A binder for this site must cover exposed hydrophobic side chains while also accommodating the backbone groups of a strand and nearby charges of both signs. The target is a DNA-binding Lrp family transcriptional regulator from Actinomycetes.

Target sequence: MLDDTDARILLALDSDPRSPVVELAARLRLARKTVQTRLARLEGVLRPHTERVPPRELGYAVAALVTAEVAQAELASVVRGLRAIPEVLEAAATTGEGDIVCRVVAADPEDLYRVGQQILACPGIQRTSTVVLLRDLVPYRTAPLLQQHLRRHERSAAARQAGGST

Starting design, a 71-residue minibinder: MKELSDEEFEELHQILKELMKLINRLERLAKDSEDPETREEFRELAEEVIAYFDFFWHQFQEQDELRRRRR

Modelled complex:
Amino acid sequence: MLDDTDARILLALDSDPRSPVVELAARLRLARKTVQTRLARLEGVLRPHTERVPPRELGYAVAALVTAEVAQAELASVVRGLRAIPEVLEAAATTGEGDIVCRVVAADPEDLYRVGQQILACPGIQRTSTVVLLRDLVPYRTAPLLQQHLRRHERSAAARQAGGST
Amino acid sequence: MKELSDEEFEELHQILKELMKLINRLERLAKDSEDPETREEFRELAEEVIAYFDFFWHQFQEQDELRRRRR
């Protein structure tokens, strides 16, 4: 579980990703060894660097959600098929009307059609439905969650201190 | 090419929604058809609608860029 120190380090790195340990420690008022230890631990928790690449930077200008119906007992086969398609960035089982939803990227809408046909060709996929994501309104982010976590811990610490003094 | 009004830009958004609905319906008809020739005909129609979607999608992206610069 990430704690307040981890959150403070991560938020500081958003501002300056190349901050040396010395600068982070000084800025955050932490011991250098503490920062070093936390950075090493965070490497085991954080997602790989490649997951930070925006698909547009690789020429994938189109984003879409593809929902699919999966034949009973075919989910494992479908997952194997989806893993073989690089343009399928992620997929999840859903509680909605479809059985799975895939996040898909493509160079353009005609290329998206090609990818959709690859998905449909996977053994076990019965039907698909596509929604093109036209523009980002709120991009993926977790910084607000880290900030909220810190705010709640500040309030909890203040409340404990006030209660203890009563 | 020319900068669209706010109303025209919203209509472009609606056109893209309707084209995608049509593509999805054609794909469903193709999948549901038992006749191989009919399946291929529906797929070919879907491909033609996708070409129109591609054109309007590029217009939408260009208009979105123009509107961001105006701010």

Nothing here has been assayed; all structures and effects on binding are a model's predictions.

The binder's first helix lies along the target strand around T130, and its second crosses target P109, E110 and Y113. Both reach target L134. Each step mutates the binder and compares it with the reference, the best design so far.

Step 1. What does M20Q do to predicted affinity for the target?

Result: It leaves it about the same, and M20 stays. On the first helix, methionine rests against target T130 and V132, while the more polar glutamine keeps only T130. Binder K31 also loses touch with target Q126, so neither lost contact seems essential.

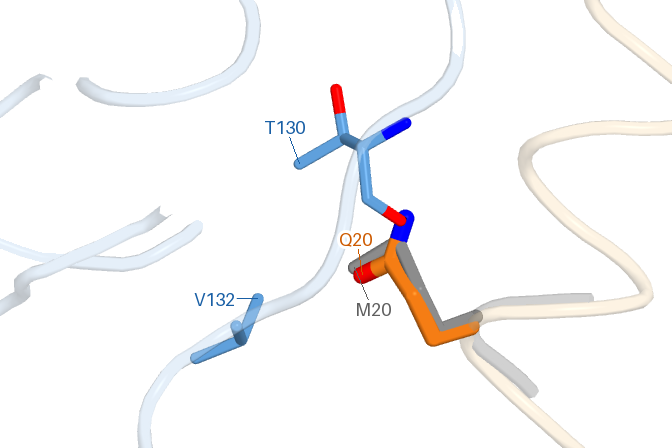
M20Q beside target T130 and V132, with the old side chain gray, the new one orange and target residues blue. Throughout, dashed lines are the polar contacts of just the one model drawn; a bond that most other predictions lack is treated as absent in the text.

Step 2. Do L16M, F60M and D64W give the target a stronger partner than the reference?

Result: No, a weaker one is predicted, and the mutations are dropped. In the reference, binder L16 and F60 flank target L134, and binder D64 pairs with target R135. The variant cannot be placed reliably. Reshaping the hydrophobic contact or removing the salt bridge could each be responsible.

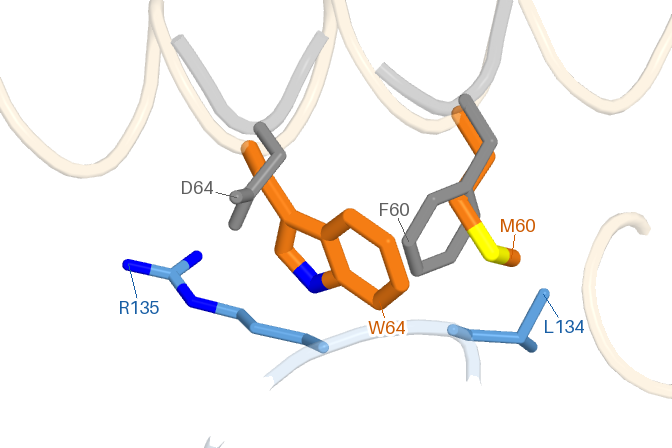
D64W and F60M beside target L134 and R135.

Step 3. Is L16Y harmful or helpful to the modelled complex?

Result: Harmful, so L16 stays. Leucine meets target L134 from the first helix, whereas the tyrosine variant has no dependable binding position. A bulky ring with a polar tip probably fits this space poorly.

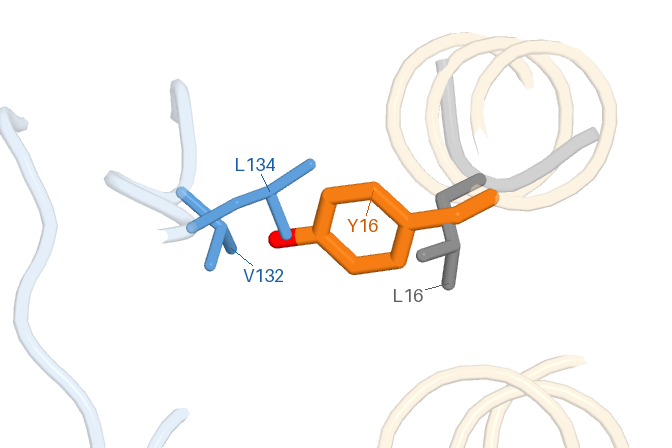
L16Y overlaid on the reference pose, with target V132 and L134.

Step 4. Is N24S a gain-of-affinity mutation?

Result: No, it reduces predicted affinity and is discarded. Binder N24 lies against target S129 and T130 and hydrogen-bonds to the T130 backbone. With serine the docking becomes uncertain, perhaps because the shorter side chain cannot reach the strand.

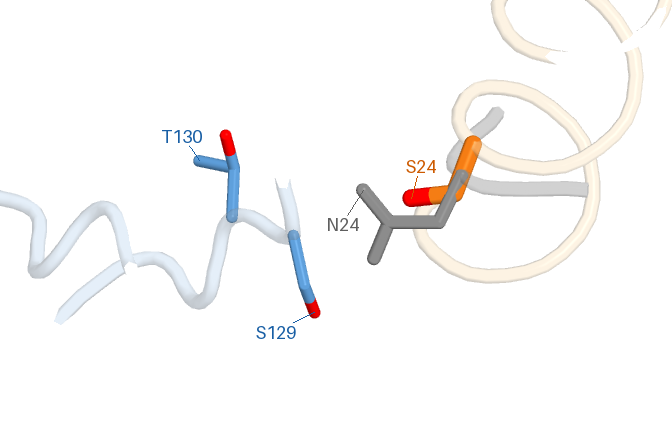
N24S beside target S129 and T130.

Step 5. How should the variant with R43E and I50V rank in predicted binding?

Result: Level with the reference, which is retained. Binder position 43 only grazes the target with either charge. Farther along the second helix, the smaller valine keeps isoleucine's contact with target E110 and exchanges P109 for Y113, apparently an even trade.

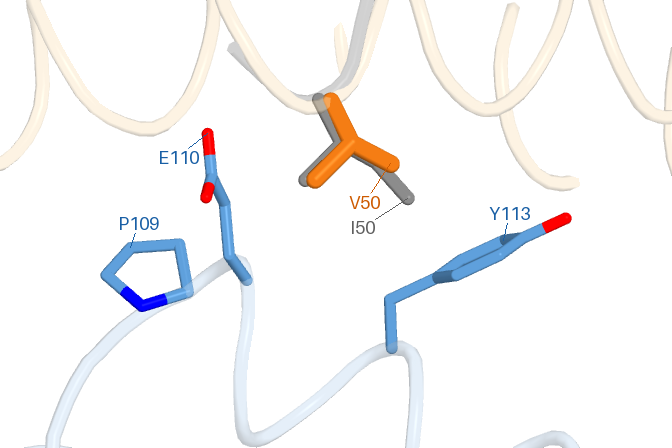
I50V beside target P109, E110 and Y113.

Step 6. What does A51S do to computed affinity?

Result: It leaves it roughly unchanged and is not kept. Alanine and serine both just brush target E110, so the added hydroxyl seems to offer little. Binder N24 loses its packing against target T130 without evident cost.

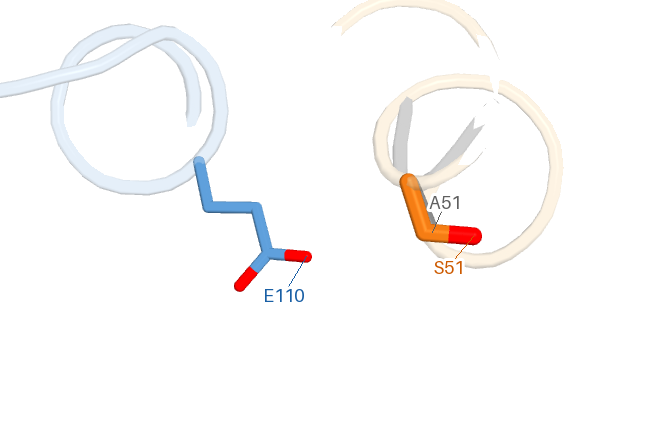
A51S beside target E110.

Step 7. Do E47D and F53L make the binder a stronger partner?

Result: No, it is expected to be weaker, and both are dropped. Binder E47 leans on target Y113, and binder F53 covers target P109 and V132. Smaller side chains may fall short of these surfaces, but the variant's placement is unclear and neither mutation is tested alone.

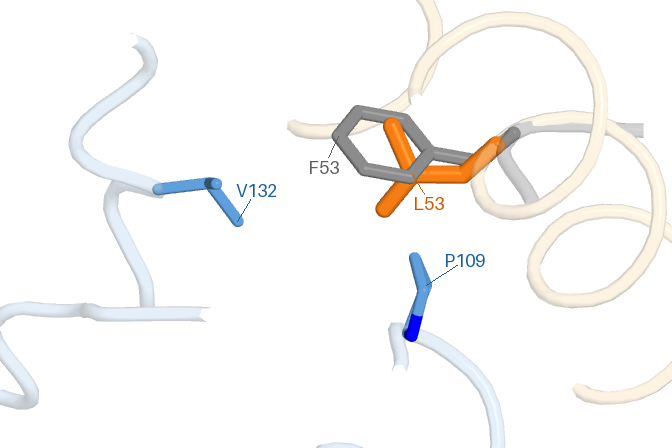
F53L overlaid on the reference pose, with target P109 and V132.

Step 8. Are L16D, A46S and F60I harmful or helpful to the predicted complex?

Result: Harmful, and the reference stands. No trustworthy arrangement emerges. Aspartate puts a charge where binder L16 meets hydrophobic target L134, and isoleucine removes the F60 ring from the same contact. Both are plausible costs, though a role for A46S, at the edge of target Y113, cannot be excluded.

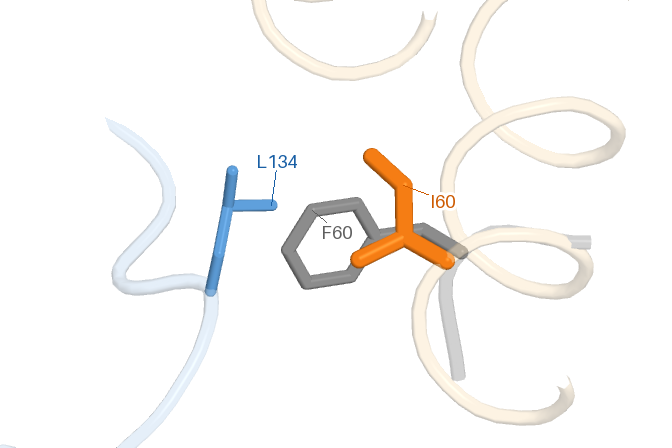
F60I overlaid on the reference pose, with target L134.

Step 9. Do E44R, I50V and F60Y bring a gain of affinity?

Result: Yes, predicted affinity improves, and this variant becomes the reference. Binder Y60 preserves phenylalanine's contact with target L134 and adds packing and a hydrogen bond to target R135. Binder V50 again trades target P109 for Y113, while position 44 makes no lasting contact before or after. Tyrosine, combining a ring with a hydroxyl, is the likeliest contributor, although its effect is not isolated.

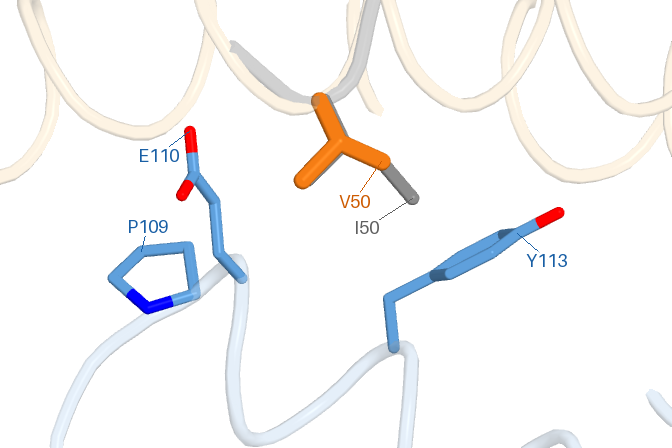
I50V among target P109, E110 and Y113.

Step 10. Where does the variant with V50M and Q61D rank in modelled binding?

Result: Below the reference, so it is set aside. Methionine touches target P109 and Y113 instead of E110 and Y113, and binder A46 loses its packing with that tyrosine. Binder D61 forms a salt bridge to target R56 but gives up glutamine's hydrogen bond to the target L134 backbone. The new charge pair apparently fails to repay the losses.

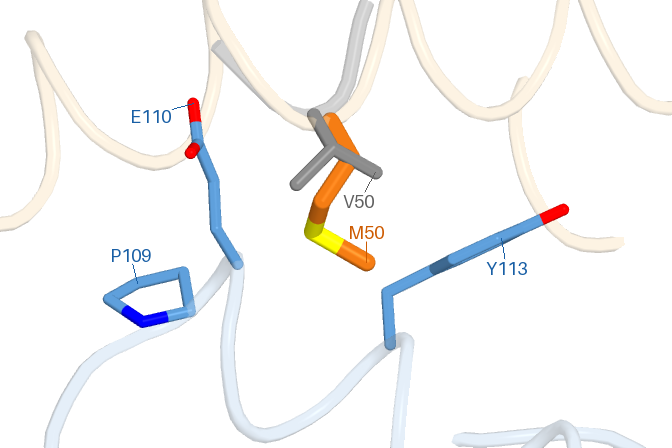
V50M beside target P109, E110 and Y113.

Step 11. What do R43Q, E47Y and F53Y do to predicted affinity?

Result: They reduce it sharply, and none is kept. The variant has no well-defined binding position, so explanations are tentative. A hydroxyl at binder position 53 may suit hydrophobic target P109 and V132 poorly, and a ring at 47 may crowd target Y113. Binder R43 has little contact to lose.

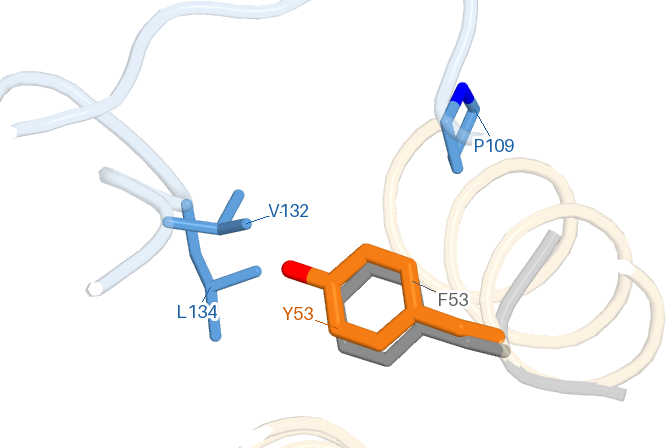
F53Y overlaid on the reference pose, with target P109, V132 and L134.

Step 12. Do K31E, V50A and H58F give the target a stronger partner?

Result: No, a far weaker one is predicted, and the reference holds. Alanine trims away much of the side chain that meets target E110 and Y113. Binder K31, whose charge is reversed, only skims target L120, I125 and Q126, as binder H58 does target D108. Without a reliable structure for the complex, the causes cannot be separated.

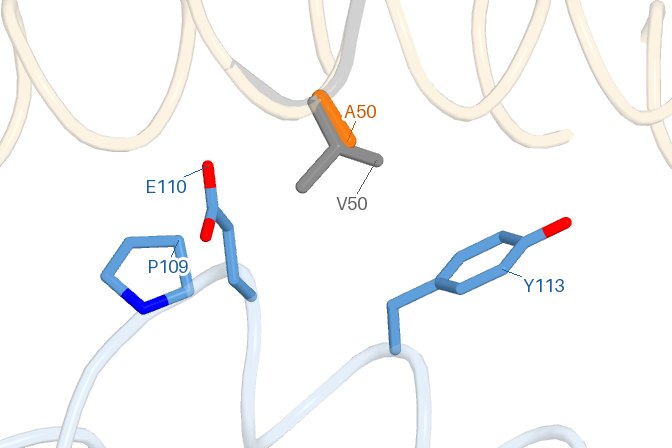
V50A overlaid on the reference pose, with target P109, E110 and Y113.

Step 13. Are R28N and D54S harmful or helpful to the modelled complex?

Result: Helpful, and both enter the reference. Binder R28 sits near positive target R127, and binder D54 near negative target E110. Their neutral replacements form hydrogen bonds, N28 to the target T128 backbone and S54 to E110, while contact with target P109 persists. Binder K31 also gains hydrogen bonds to the backbone of target L120 and I125. Exchanging repulsion for hydrogen bonding plausibly explains the joint gain.

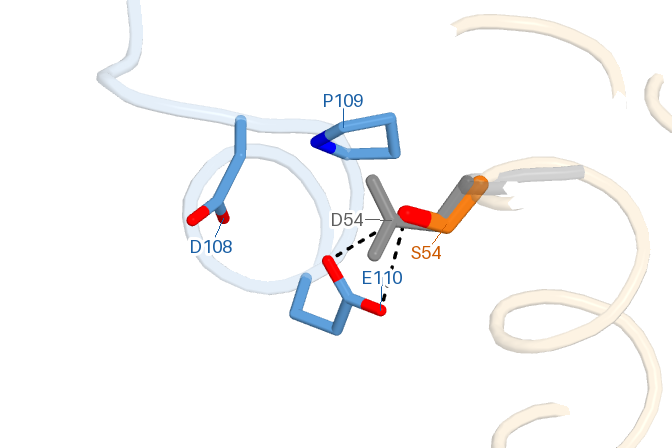
D54S beside target D108, P109 and E110.

Step 14. Is E27A a gain-of-affinity mutation?

Result: Yes, computed affinity improves, and A27 is carried forward. Glutamate lies against target Y113 and hydrogen-bonds to it and to Q117, whereas alanine scarcely reaches target Q117 and L120. The contacts do not explain the gain. One possibility is that stripping water from the carboxylate costs more than its hydrogen bonds return.

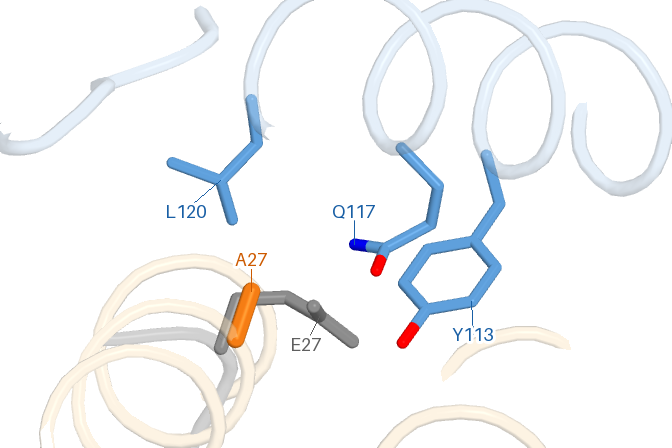
E27A beside target Y113, Q117 and L120.

Step 15. How should the variant with R43E, Y52A and R71A rank in predicted binding?

Result: Above the reference, which it replaces. Binder position 43 still grazes target Y113 and now also Q117. Positions 52 and 71 make no persistent contact in either form. The binder becomes more negative overall, but the interface offers no clear explanation.

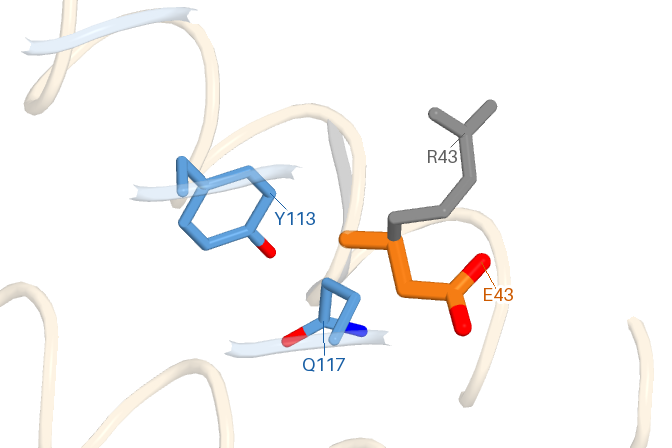
R43E beside target Y113 and Q117.

Step 16. What do N24H, A46T and V50A do to expected affinity?

Result: They reduce it greatly and are rejected. The variant cannot be docked with confidence. Histidine may disrupt the hydrogen bond from binder N24 to the target T130 backbone. Adding bulk at binder position 46 and removing it at 50 may also spoil the fit around target Y113.

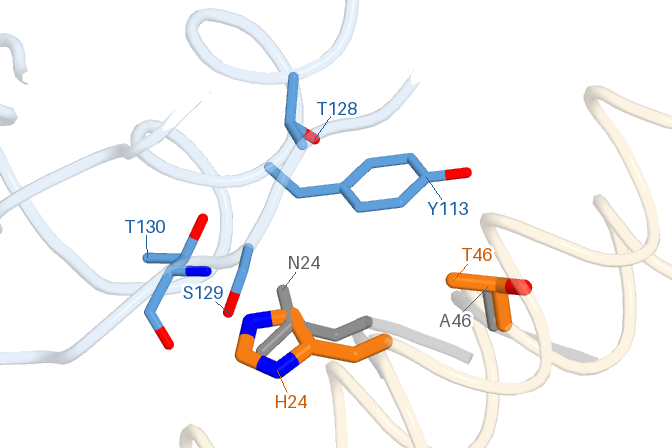
N24H and A46T beside target Y113, T128, S129 and T130.

The best design comes from step 15 and carries E27A, R28N, R43E, E44R, I50V, Y52A, D54S, F60Y and R71A. It is predicted to bind far better than the start, with a confidently modelled interface.

Final sequence: MKELSDEEFEELHQILKELMKLINRLANLAKDSEDPETREEFERLAEEVVAAFSFFWHQYQEQDELRRRRA

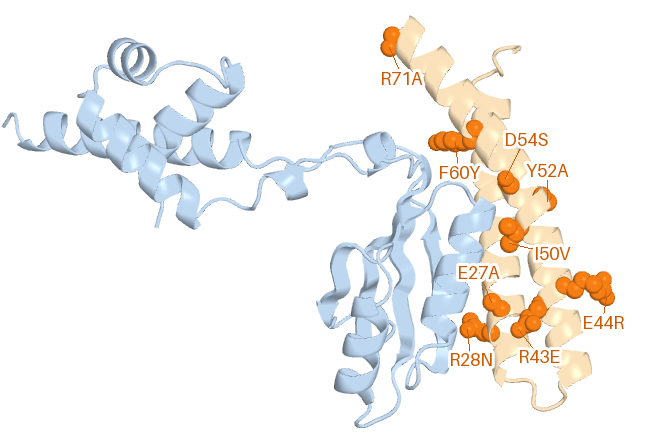
The final complex, with the target pale blue, the binder pale orange and side chains that differ from the start as orange spheres.

For this target, the predictions favor closely fitted hydrophobic side chains. Binder L16 and Y60 meet target L134, binder F53 and W57 cover the patch around target P109, and binder I23, A46 and V50 join E47 around target Y113. Position 50 accepts valine or isoleucine.

They also favor neutral hydrogen-bonding groups. Binder N24, N28 and Q61 offer amides to the target backbone, while the S54 and Y60 hydroxyls engage target E110 and R135. Among charged residues, binder K31 reaches the target backbone, and binder D32 and D64 pair with target R127 and R135. At binder position 27, alanine is preferred to glutamate.

The predictions argue most directly against tyrosine at binder position 16 and serine at 24. Combined mutations suggest, less firmly, avoiding a charge at 16, alanine at 50, replacements for F53 or Q61, loss of the ring at 60, and like charges facing target E110 or R127.